# Reworking a Nanobody Against a Phage Tail Assembly Chaperone

The target is the tail assembly chaperone from an uncultured Caudovirales phage.

Target sequence: MATTVYDLLDIELSDGTTITLRPLPIKQLRRFMDVINDMQKTENESEDAAMEIFIKAAMICLQTLRPDLANDKDKFEEVVEIPTMMKILEVVGGLKLTDPNLLGAALVGTN

Starting nanobody: QVQLVESGGGLVQPGRSLRLSCAASGYLFRYLAVAWYRQAPGKQRELVASITADGDANYADSVKGRFTISRDNGKNTVYLQMNSLKPEDTAVYYCNVPFLNYWGQGTQVTVSS

In silico complex, binder last:
Amino acid sequence: MATTVYDLLDIELSDGTTITLRPLPIKQLRRFMDVINDMQKTENESEDAAMEIFIKAAMICLQTLRPDLANDKDKFEEVVEIPTMMKILEVVGGLKLTDPNLLGAALVGTN
Amino acid sequence: QVQLVESGGGLVQPGRSLRLSCAASGYLFRYLAVAWYRQAPGKQRELVASITADGDANYADSVKGRFTISRDNGKNTVYLQMNSLKPEDTAVYYCNVPFLNYWGQGTQVTVSS
Repeated sequence: MATTVYDLLDIELSDGTTITLRPLPIKQLRRFMDVINDMQKTENESEDAAMEIFIKAAMICLQTLRPDLANDKDKFEEVVEIPTMMKILEVVGGLKLTDPNLLGAALVGTN
Repeated sequence: QVQLVESGGGLVQPGRSLRLSCAASGYLFRYLAVAWYRQAPGKQRELVASITADGDANYADSVKGRFTISRDNGKNTVYLQMNSLKPEDTAVYYCNVPFLNYWGQGTQVTVSS
């Protein structure tokens, strides 16, 4: 199995368990991008609505690694904190929040 | 609903400095990248600078070395320090959270002799 830099990152959840992050398979990446693109279509959407979209996208990111969390929103919200969720989105989903050219092809094409 | 409010613009002579502020409401701002864009009359909006939640900054070539972006997550605010201003820096400057497509209303910067 080929290993990338993304496959080496470990994160700790608030319940003390550890997940080794790795990139999504293409099928799950398409689902992830569909969710993120829907968020990008609405300017100034409520922060609560944006949060639900982030949670849904992060749960997709965990489908292979932690299906128990990916399929149980209440459990996901109990053990995954906001900074951890953002890291999952970045590393697994490929949303490079630090890159000013971020998402030009996938998420920011409407301006 | 999240609001972004820019301030600090004005009319200044070439070579002078201004500091722009982008104040945000809400709880997600401190976890997301923030960018400054500008738009001059008749031109397309262009990226000026961006900063990660962790403080890593990036700049357009046209402002590199003159502008500095920074953030204070305790105040939910991002700043753009603009030094050595030139007439071509004249524009409306917008604060933006690209990932959420959040935009401020803009602040005018005019650099004129």

Every structure and every binding effect described here was computed; nothing was measured in a laboratory.

## Glycine in place of Leu100

The first candidate put glycine in place of Leu100, a residue of the binder's third CDR loop (CDR3), counting sequentially along the chain. The starting design had no reliable predicted placement on the target, so what Leu100 touched could not be said. The candidate came out behind in the prediction, and the working design stayed as it was. Its own placement was no more reliable. Glycine removes the whole greasy side chain, so the likely inference is that the loop needed some nonpolar bulk here.

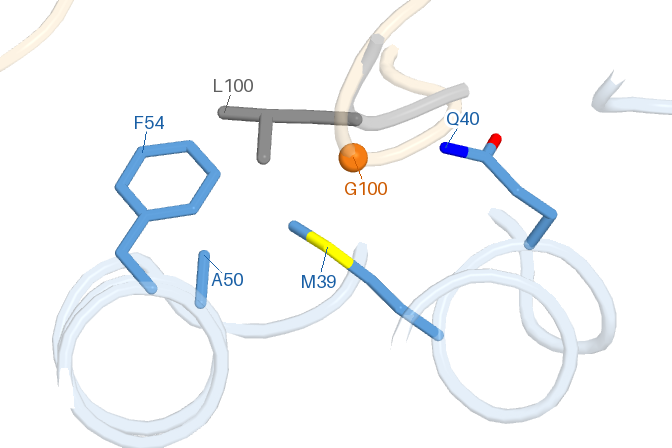
Glycine in place of the binder's Leu100, with the old side chain in gray, the new one in orange, and target residues Met39, Gln40, Ala50 and Phe54 in blue. These views use one predicted model apiece and draw its polar contacts as dashes; the description keeps to bonds found in a majority of the models.

## Isoleucine at Leu28, leucine at Phe99, lysine at Leu100, phenylalanine at Tyr102

The next candidate carried four replacements: isoleucine in place of Leu28 in CDR1 and, in CDR3, leucine in place of Phe99, lysine in place of Leu100 and phenylalanine in place of Tyr102. The old contacts were still unknown. In the prediction this candidate also came out behind, and none of the four was kept. No dependable placement emerged. Lysine brings a positive charge to a position that had been greasy, but with four changes made together the loss cannot be pinned on any one.

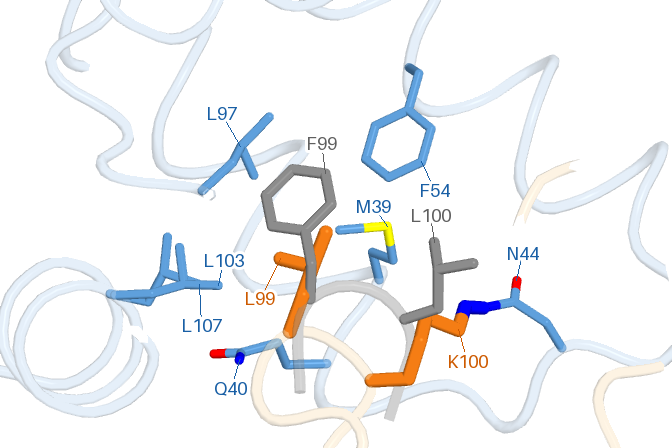
Leucine in place of the binder's Phe99 and lysine in place of Leu100, with target residues Met39, Gln40, Asn44, Phe54, Leu97, Leu103 and Leu107.

## Isoleucine in place of Asn58

Asn58 lies in CDR2, and its contacts in the working design were likewise unresolved. Isoleucine in its place exchanged a polar amide for a branched, nonpolar side chain. The candidate came out level in the prediction, so the replacement was not carried forward. With neither placement trustworthy, the contacts offer no explanation.

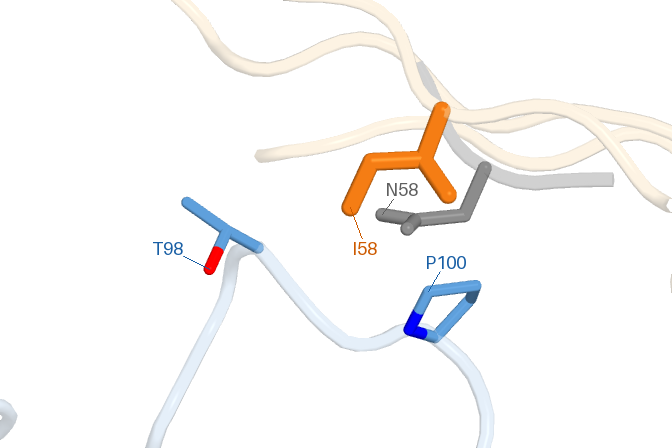
Isoleucine in place of the binder's Asn58, with target residues Thr98 and Pro100.

## Isoleucine at Leu28, leucine at Phe29, valine at Thr52, tyrosine at Phe99

This candidate combined isoleucine in place of Leu28 and leucine in place of Phe29, both in CDR1, with valine in place of Thr52 in CDR2 and tyrosine in place of Phe99 in CDR3. What the four old residues touched remained unknown. The group came out behind in the prediction, and the working design was left unchanged. No reliable contacts appeared, so the result says only that the four did not help as a set.

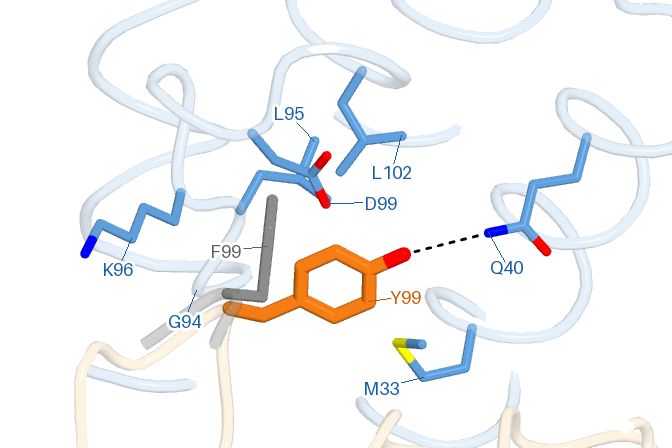
Tyrosine in place of the binder's Phe99, the old binder laid onto the new pose, with target residues Met33, Gln40, Gly94, Leu95, Lys96, Asp99 and Leu102.

## Arginine in place of Ala33

Ala33 sits in CDR1 and has a very short side chain. Its contacts, too, were unresolved when arginine was put in its place. This candidate came out ahead in the prediction, and Arg33 joined the working design. The new side chain lay against the target's Leu103. A plausible reason is length: arginine can reach a surface that alanine cannot.

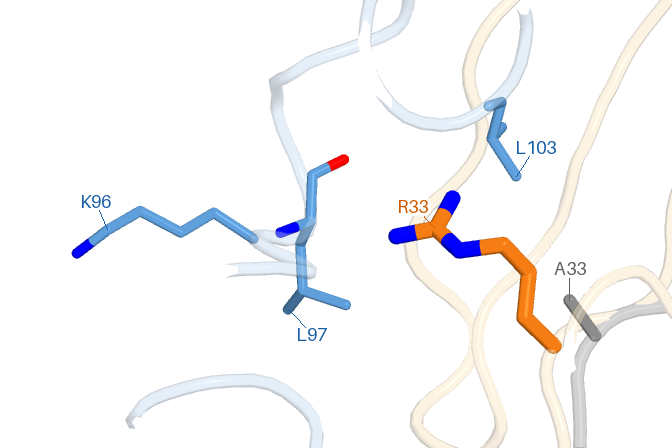
Arginine in place of the binder's Ala33, with target residues Lys96, Leu97 and Leu103.

## Threonine in place of Asn101

With Arg33 in place, contacts could be read. Asn101 in CDR3 packed against the target's Gln40, and threonine was put in its place. The prediction placed the candidate behind, so Asn101 stayed. No reliable contact could be assigned to Thr101. Threonine is smaller and lacks the amide group, which may have made it a poorer partner for the polar Gln40.

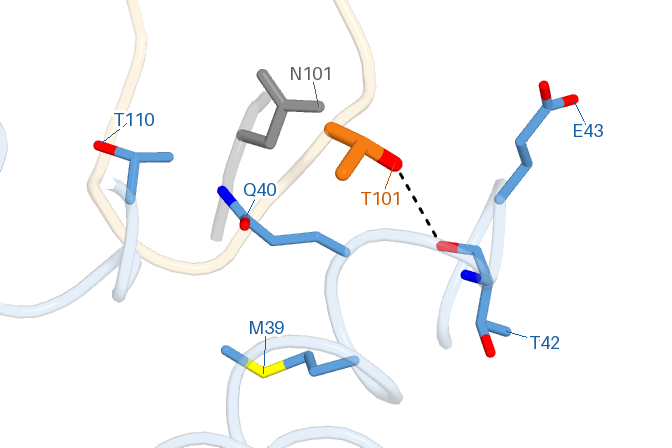
Threonine in place of the binder's Asn101, with target residues Met39, Gln40, Thr42, Glu43 and Thr110.

## Aspartate in place of Asn58

In the working design, the side chain of Asn58 hydrogen-bonded to the backbone of the target's Leu97. Aspartate is nearly the same size but carries a negative charge in place of the neutral amide. The candidate came out level in the prediction and was not adopted. Asp58 held no lasting contact with the target, while the binder's Tyr37 newly packed against Pro100. That gain may have offset the lost bond.

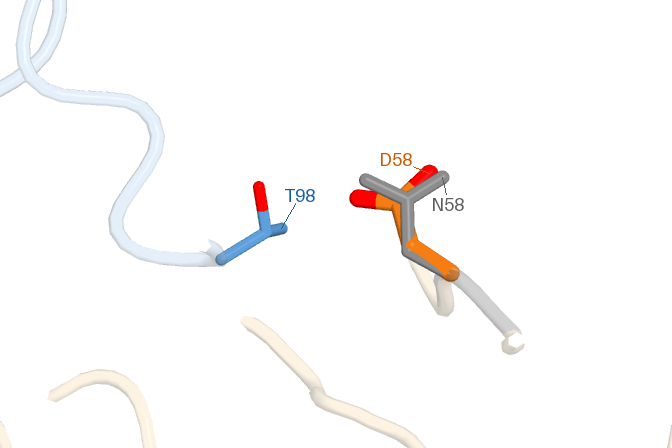
Aspartate in place of the binder's Asn58, the old binder laid onto the new pose, with target residue Thr98.

## Isoleucine in place of Tyr27

Tyr27, in CDR1, was well engaged. Its backbone hydrogen-bonded to the target's Glu47, its ring packed against Glu47 and Met51, and it also hydrogen-bonded to Asp48. Isoleucine took its place. The candidate came out behind in the prediction, and Tyr27 was retained. The new placement could not be trusted. Isoleucine's side chain cannot hydrogen-bond to Asp48, which may account for part of the loss.

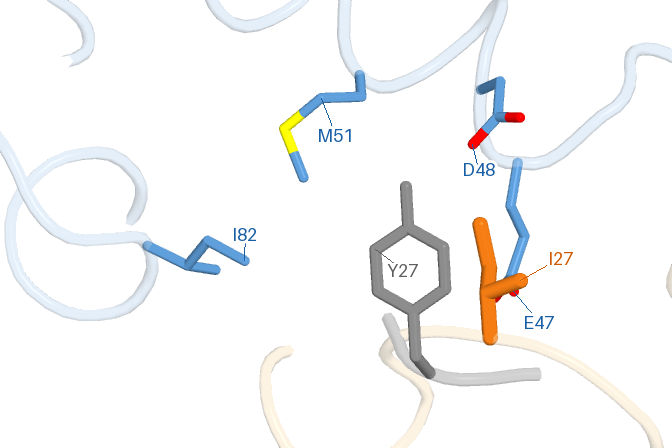
Isoleucine in place of the binder's Tyr27, the variant laid onto the earlier design's pose, with target residues Glu47, Asp48, Met51 and Ile82.

## Histidine in place of Gly26

Next door, Gly26 only grazed the target's Glu47. Histidine in its place added a sizeable ring where there had been no side chain. In the prediction the candidate fell behind, and Gly26 was kept. No dependable contacts were found for His26. One inference is that the added bulk crowded a place where the loop ran close to the target.

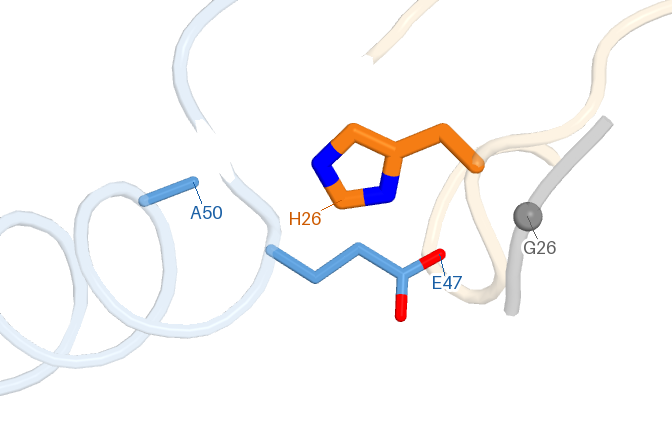
Histidine in place of the binder's Gly26, with target residues Glu47 and Ala50.

## Phenylalanine in place of Leu100

Leu100 could now be seen packing against the target's Met39 and Phe54. Phenylalanine in its place kept the nonpolar character but added a larger, flat ring. The candidate came out behind in the prediction, so Leu100 remained. Its placement was unreliable. Since glycine had also fallen behind here, size is a reasonable suspect: one replacement was perhaps too small, the other too large.

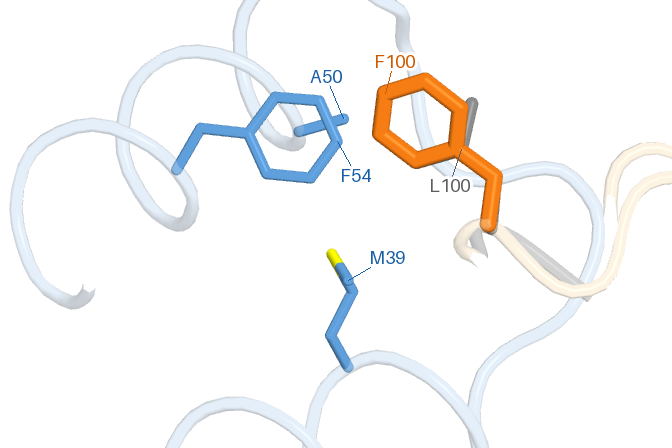
Phenylalanine in place of the binder's Leu100, with target residues Met39, Ala50 and Phe54.

## Serine in place of Thr52

Thr52, in CDR2, had no lasting contact with the target. Serine in its place removed one methyl group and kept the hydroxyl. This candidate came out ahead in the prediction, and Ser52 was carried forward with Arg33. Ser52 itself still touched nothing steadily, but the binder's Arg33 now packed against the target's Glu90. Opposite charges would favor that pairing, though the contacts do not show how the smaller side chain brought it about.

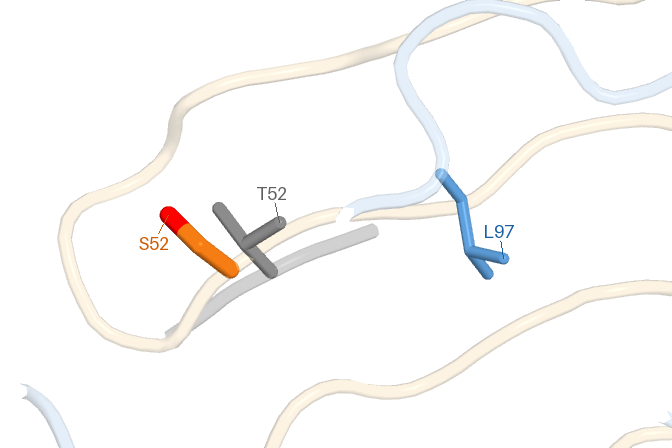
Serine in place of the binder's Thr52, with target residue Leu97.

## Tyrosine at Leu28, isoleucine at Leu32, proline at Ser50, arginine at Asn58

Four replacements came together here: tyrosine in place of Leu28, isoleucine in place of Leu32, proline in place of Ser50 and arginine in place of Asn58. Leu28 had packed against the target's Glu47 and hydrogen-bonded to it through its backbone. Leu32 had packed against Phe54, and Ser50 had brushed Leu97. Asn58 had packed against Leu97 and Thr98, its side chain hydrogen-bonding to the backbone of Leu97. The candidate came out far behind in the prediction, and none of the four was kept. The reliable placement was gone. Several working contacts were disturbed at once, and nothing separates their effects.

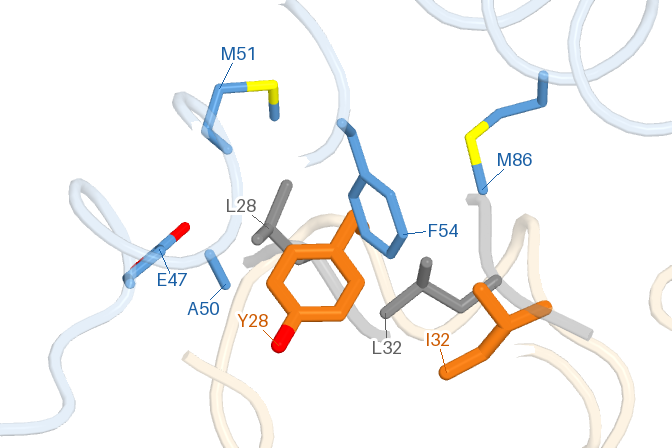
Tyrosine in place of the binder's Leu28 and isoleucine in place of Leu32, with target residues Glu47, Ala50, Met51, Phe54 and Met86.

## Leucine in place of Asp54

Asp54, in CDR2, made no lasting contact with the target. Leucine in its place exchanged a negative charge for a nonpolar side chain. The candidate came out behind in the prediction, and Asp54 stayed. Leu54 touched nothing steadily either, but the whole pose shifted. In the binder, Leu28 gained packing on the target's Phe54, Tyr31 on Met86 and Phe99 on Met39. Arg33 lost its packing and salt bridge with Glu90, and Pro98 lost a backbone hydrogen bond to Gln40. Contacts were traded rather than simply lost, so they do not settle the cause.

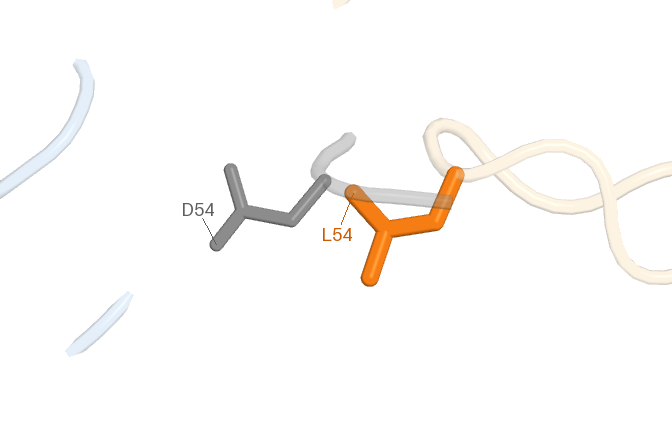
Leucine in place of the binder's Asp54, where no target residue is close enough to be drawn.

## Proline at Tyr27, leucine at Asp54, leucine at Phe99, tryptophan at Tyr102

This candidate put proline in place of Tyr27, leucine in place of Asp54, leucine in place of Phe99 and tryptophan in place of Tyr102. Tyr27 had its contacts with Glu47, Met51 and Asp48, while Asp54 had none. Phe99 packed against the target's Ile36, Phe54, Met86, Leu89, Glu90 and Leu95, with a backbone hydrogen bond to Gln40. The side chain of Tyr102 hydrogen-bonded to the backbone of Glu45.

The candidate came out far ahead in the prediction, and all four replacements were carried forward. The pose shifted again. Pro27 packed against Glu47 and Ile82, and Leu54 against Thr98. Leu99 packed against Met39, Phe54 and Leu95 and kept the bond to Gln40. Trp102 kept the bond to Glu45 and added packing on Asn44 and Glu47. Elsewhere in the binder, Leu28 reached Ala50 and Phe54 and Tyr31 reached Met86, while Val2 let go of Glu47 and Arg33 of Glu90. Tryptophan's larger aromatic surface may have helped, but no single replacement can claim the gain.

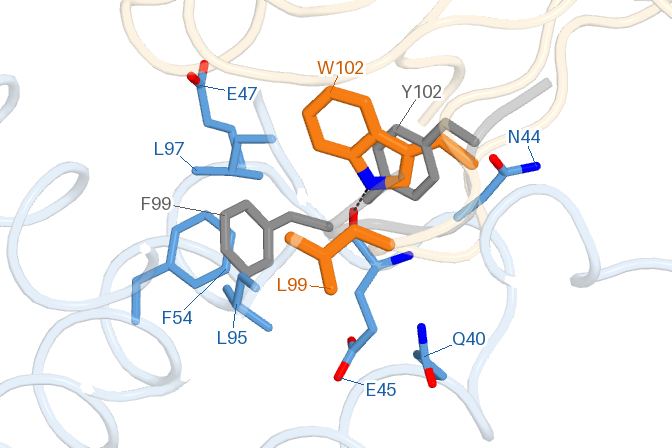
Leucine in place of the binder's Phe99 and tryptophan in place of Tyr102, with target residues Gln40, Asn44, Glu45, Glu47, Phe54, Leu95 and Leu97.

## Leucine in place of Gly26

Gly26 still only skimmed the target's Glu47 when leucine was put in its place. The candidate came out far behind in the prediction, and Gly26 was kept. Leu26 did pack against Glu47, but its neighbors paid: Pro27 lost its packing on Ile82, and Leu28 lost its backbone hydrogen bond to Glu47. As with histidine, added bulk probably disturbed this tight stretch.

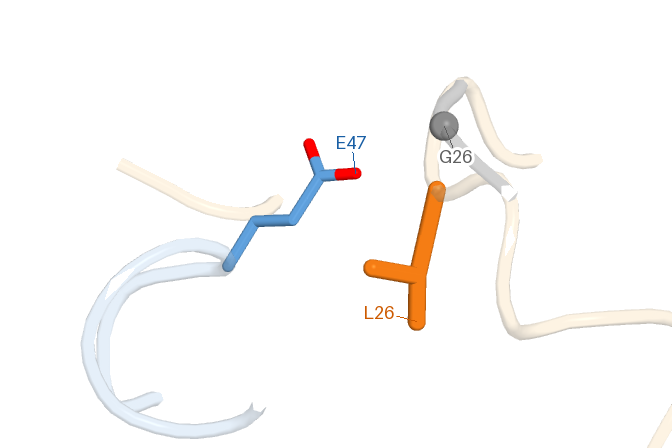
Leucine in place of the binder's Gly26, with target residue Glu47.

## Methionine at Leu28, lysine at Ser50, isoleucine at Leu54, tyrosine at Asn101

The last candidate put methionine in place of Leu28, lysine in place of Ser50, isoleucine in place of Leu54 and tyrosine in place of Asn101. Leu28 had packed against the target's Glu47, Ala50, Met51 and Phe54, with a backbone hydrogen bond to Glu47. Ser50 had packed against Leu107, and Leu54 against Thr98. Asn101 had packed against Gln40 and Glu43, its side chain bonding to the backbone of Gln40 and its backbone to that of Asn44. The prediction put this candidate far behind, and none of the four was adopted. No reliable placement survived, and the four effects cannot be told apart.

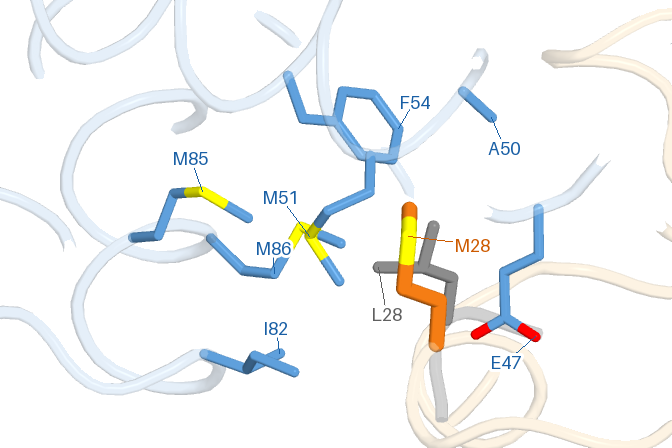
Methionine in place of the binder's Leu28, with target residues Glu47, Ala50, Met51, Phe54, Ile82, Met85 and Met86.

## The final design

The best design overall was therefore the one carrying Pro27, Arg33, Ser52, Leu54, Leu99 and Trp102. It came out far ahead of the starting nanobody in the prediction, with a confidently modeled interface.

Final design: QVQLVESGGGLVQPGRSLRLSCAASGPLFRYLRVAWYRQAPGKQRELVASISALGDANYADSVKGRFTISRDNGKNTVYLQMNSLKPEDTAVYYCNVPLLNWWGQGTQVTVSS

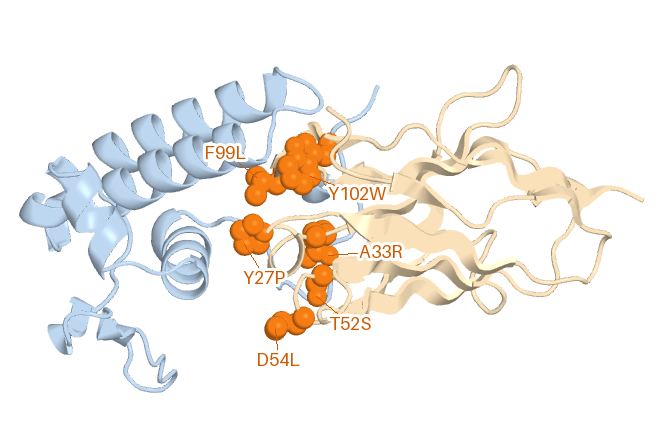
The whole final complex, with the target in pale blue, the binder in pale orange, and the side chains that differ from the start as orange spheres.

## What this target wants from a binder

The predictions favor a nonpolar core. The binder's Leu28, Leu32, Leu99 and Leu100 all meet the target's Phe54, several of them also reaching Met39 or Ala50. Position 100 gives the clearest lesson: leucine was favored over both glycine and phenylalanine, each tried alone. Replacements at Leu28 also fell behind, but always in company, so that preference is less certain.

Around this core, polar groups matter. Asn101 meets Gln40, Glu43 and Asn44, and threonine alone was disfavored there. At position 102, tryptophan packs while still bonding to the backbone of Glu45, though its benefit was never isolated. A long, positively charged side chain at position 33 was favored by itself; in the final model Arg33 bonds to the backbone of Lys96 and Asp99 and packs against Leu102 and Leu107.

Position 26 is best left as glycine, since both larger side chains fell behind. Serine was favored over threonine at position 52. Position 58 looks tolerant, as isoleucine and aspartate each came out level. Leucine at position 54 fell behind alone yet belonged to the most successful group, so its value appears to depend on its surroundings. The same caution applies to proline at 27, where isoleucine alone had been disfavored, and to leucine at 99.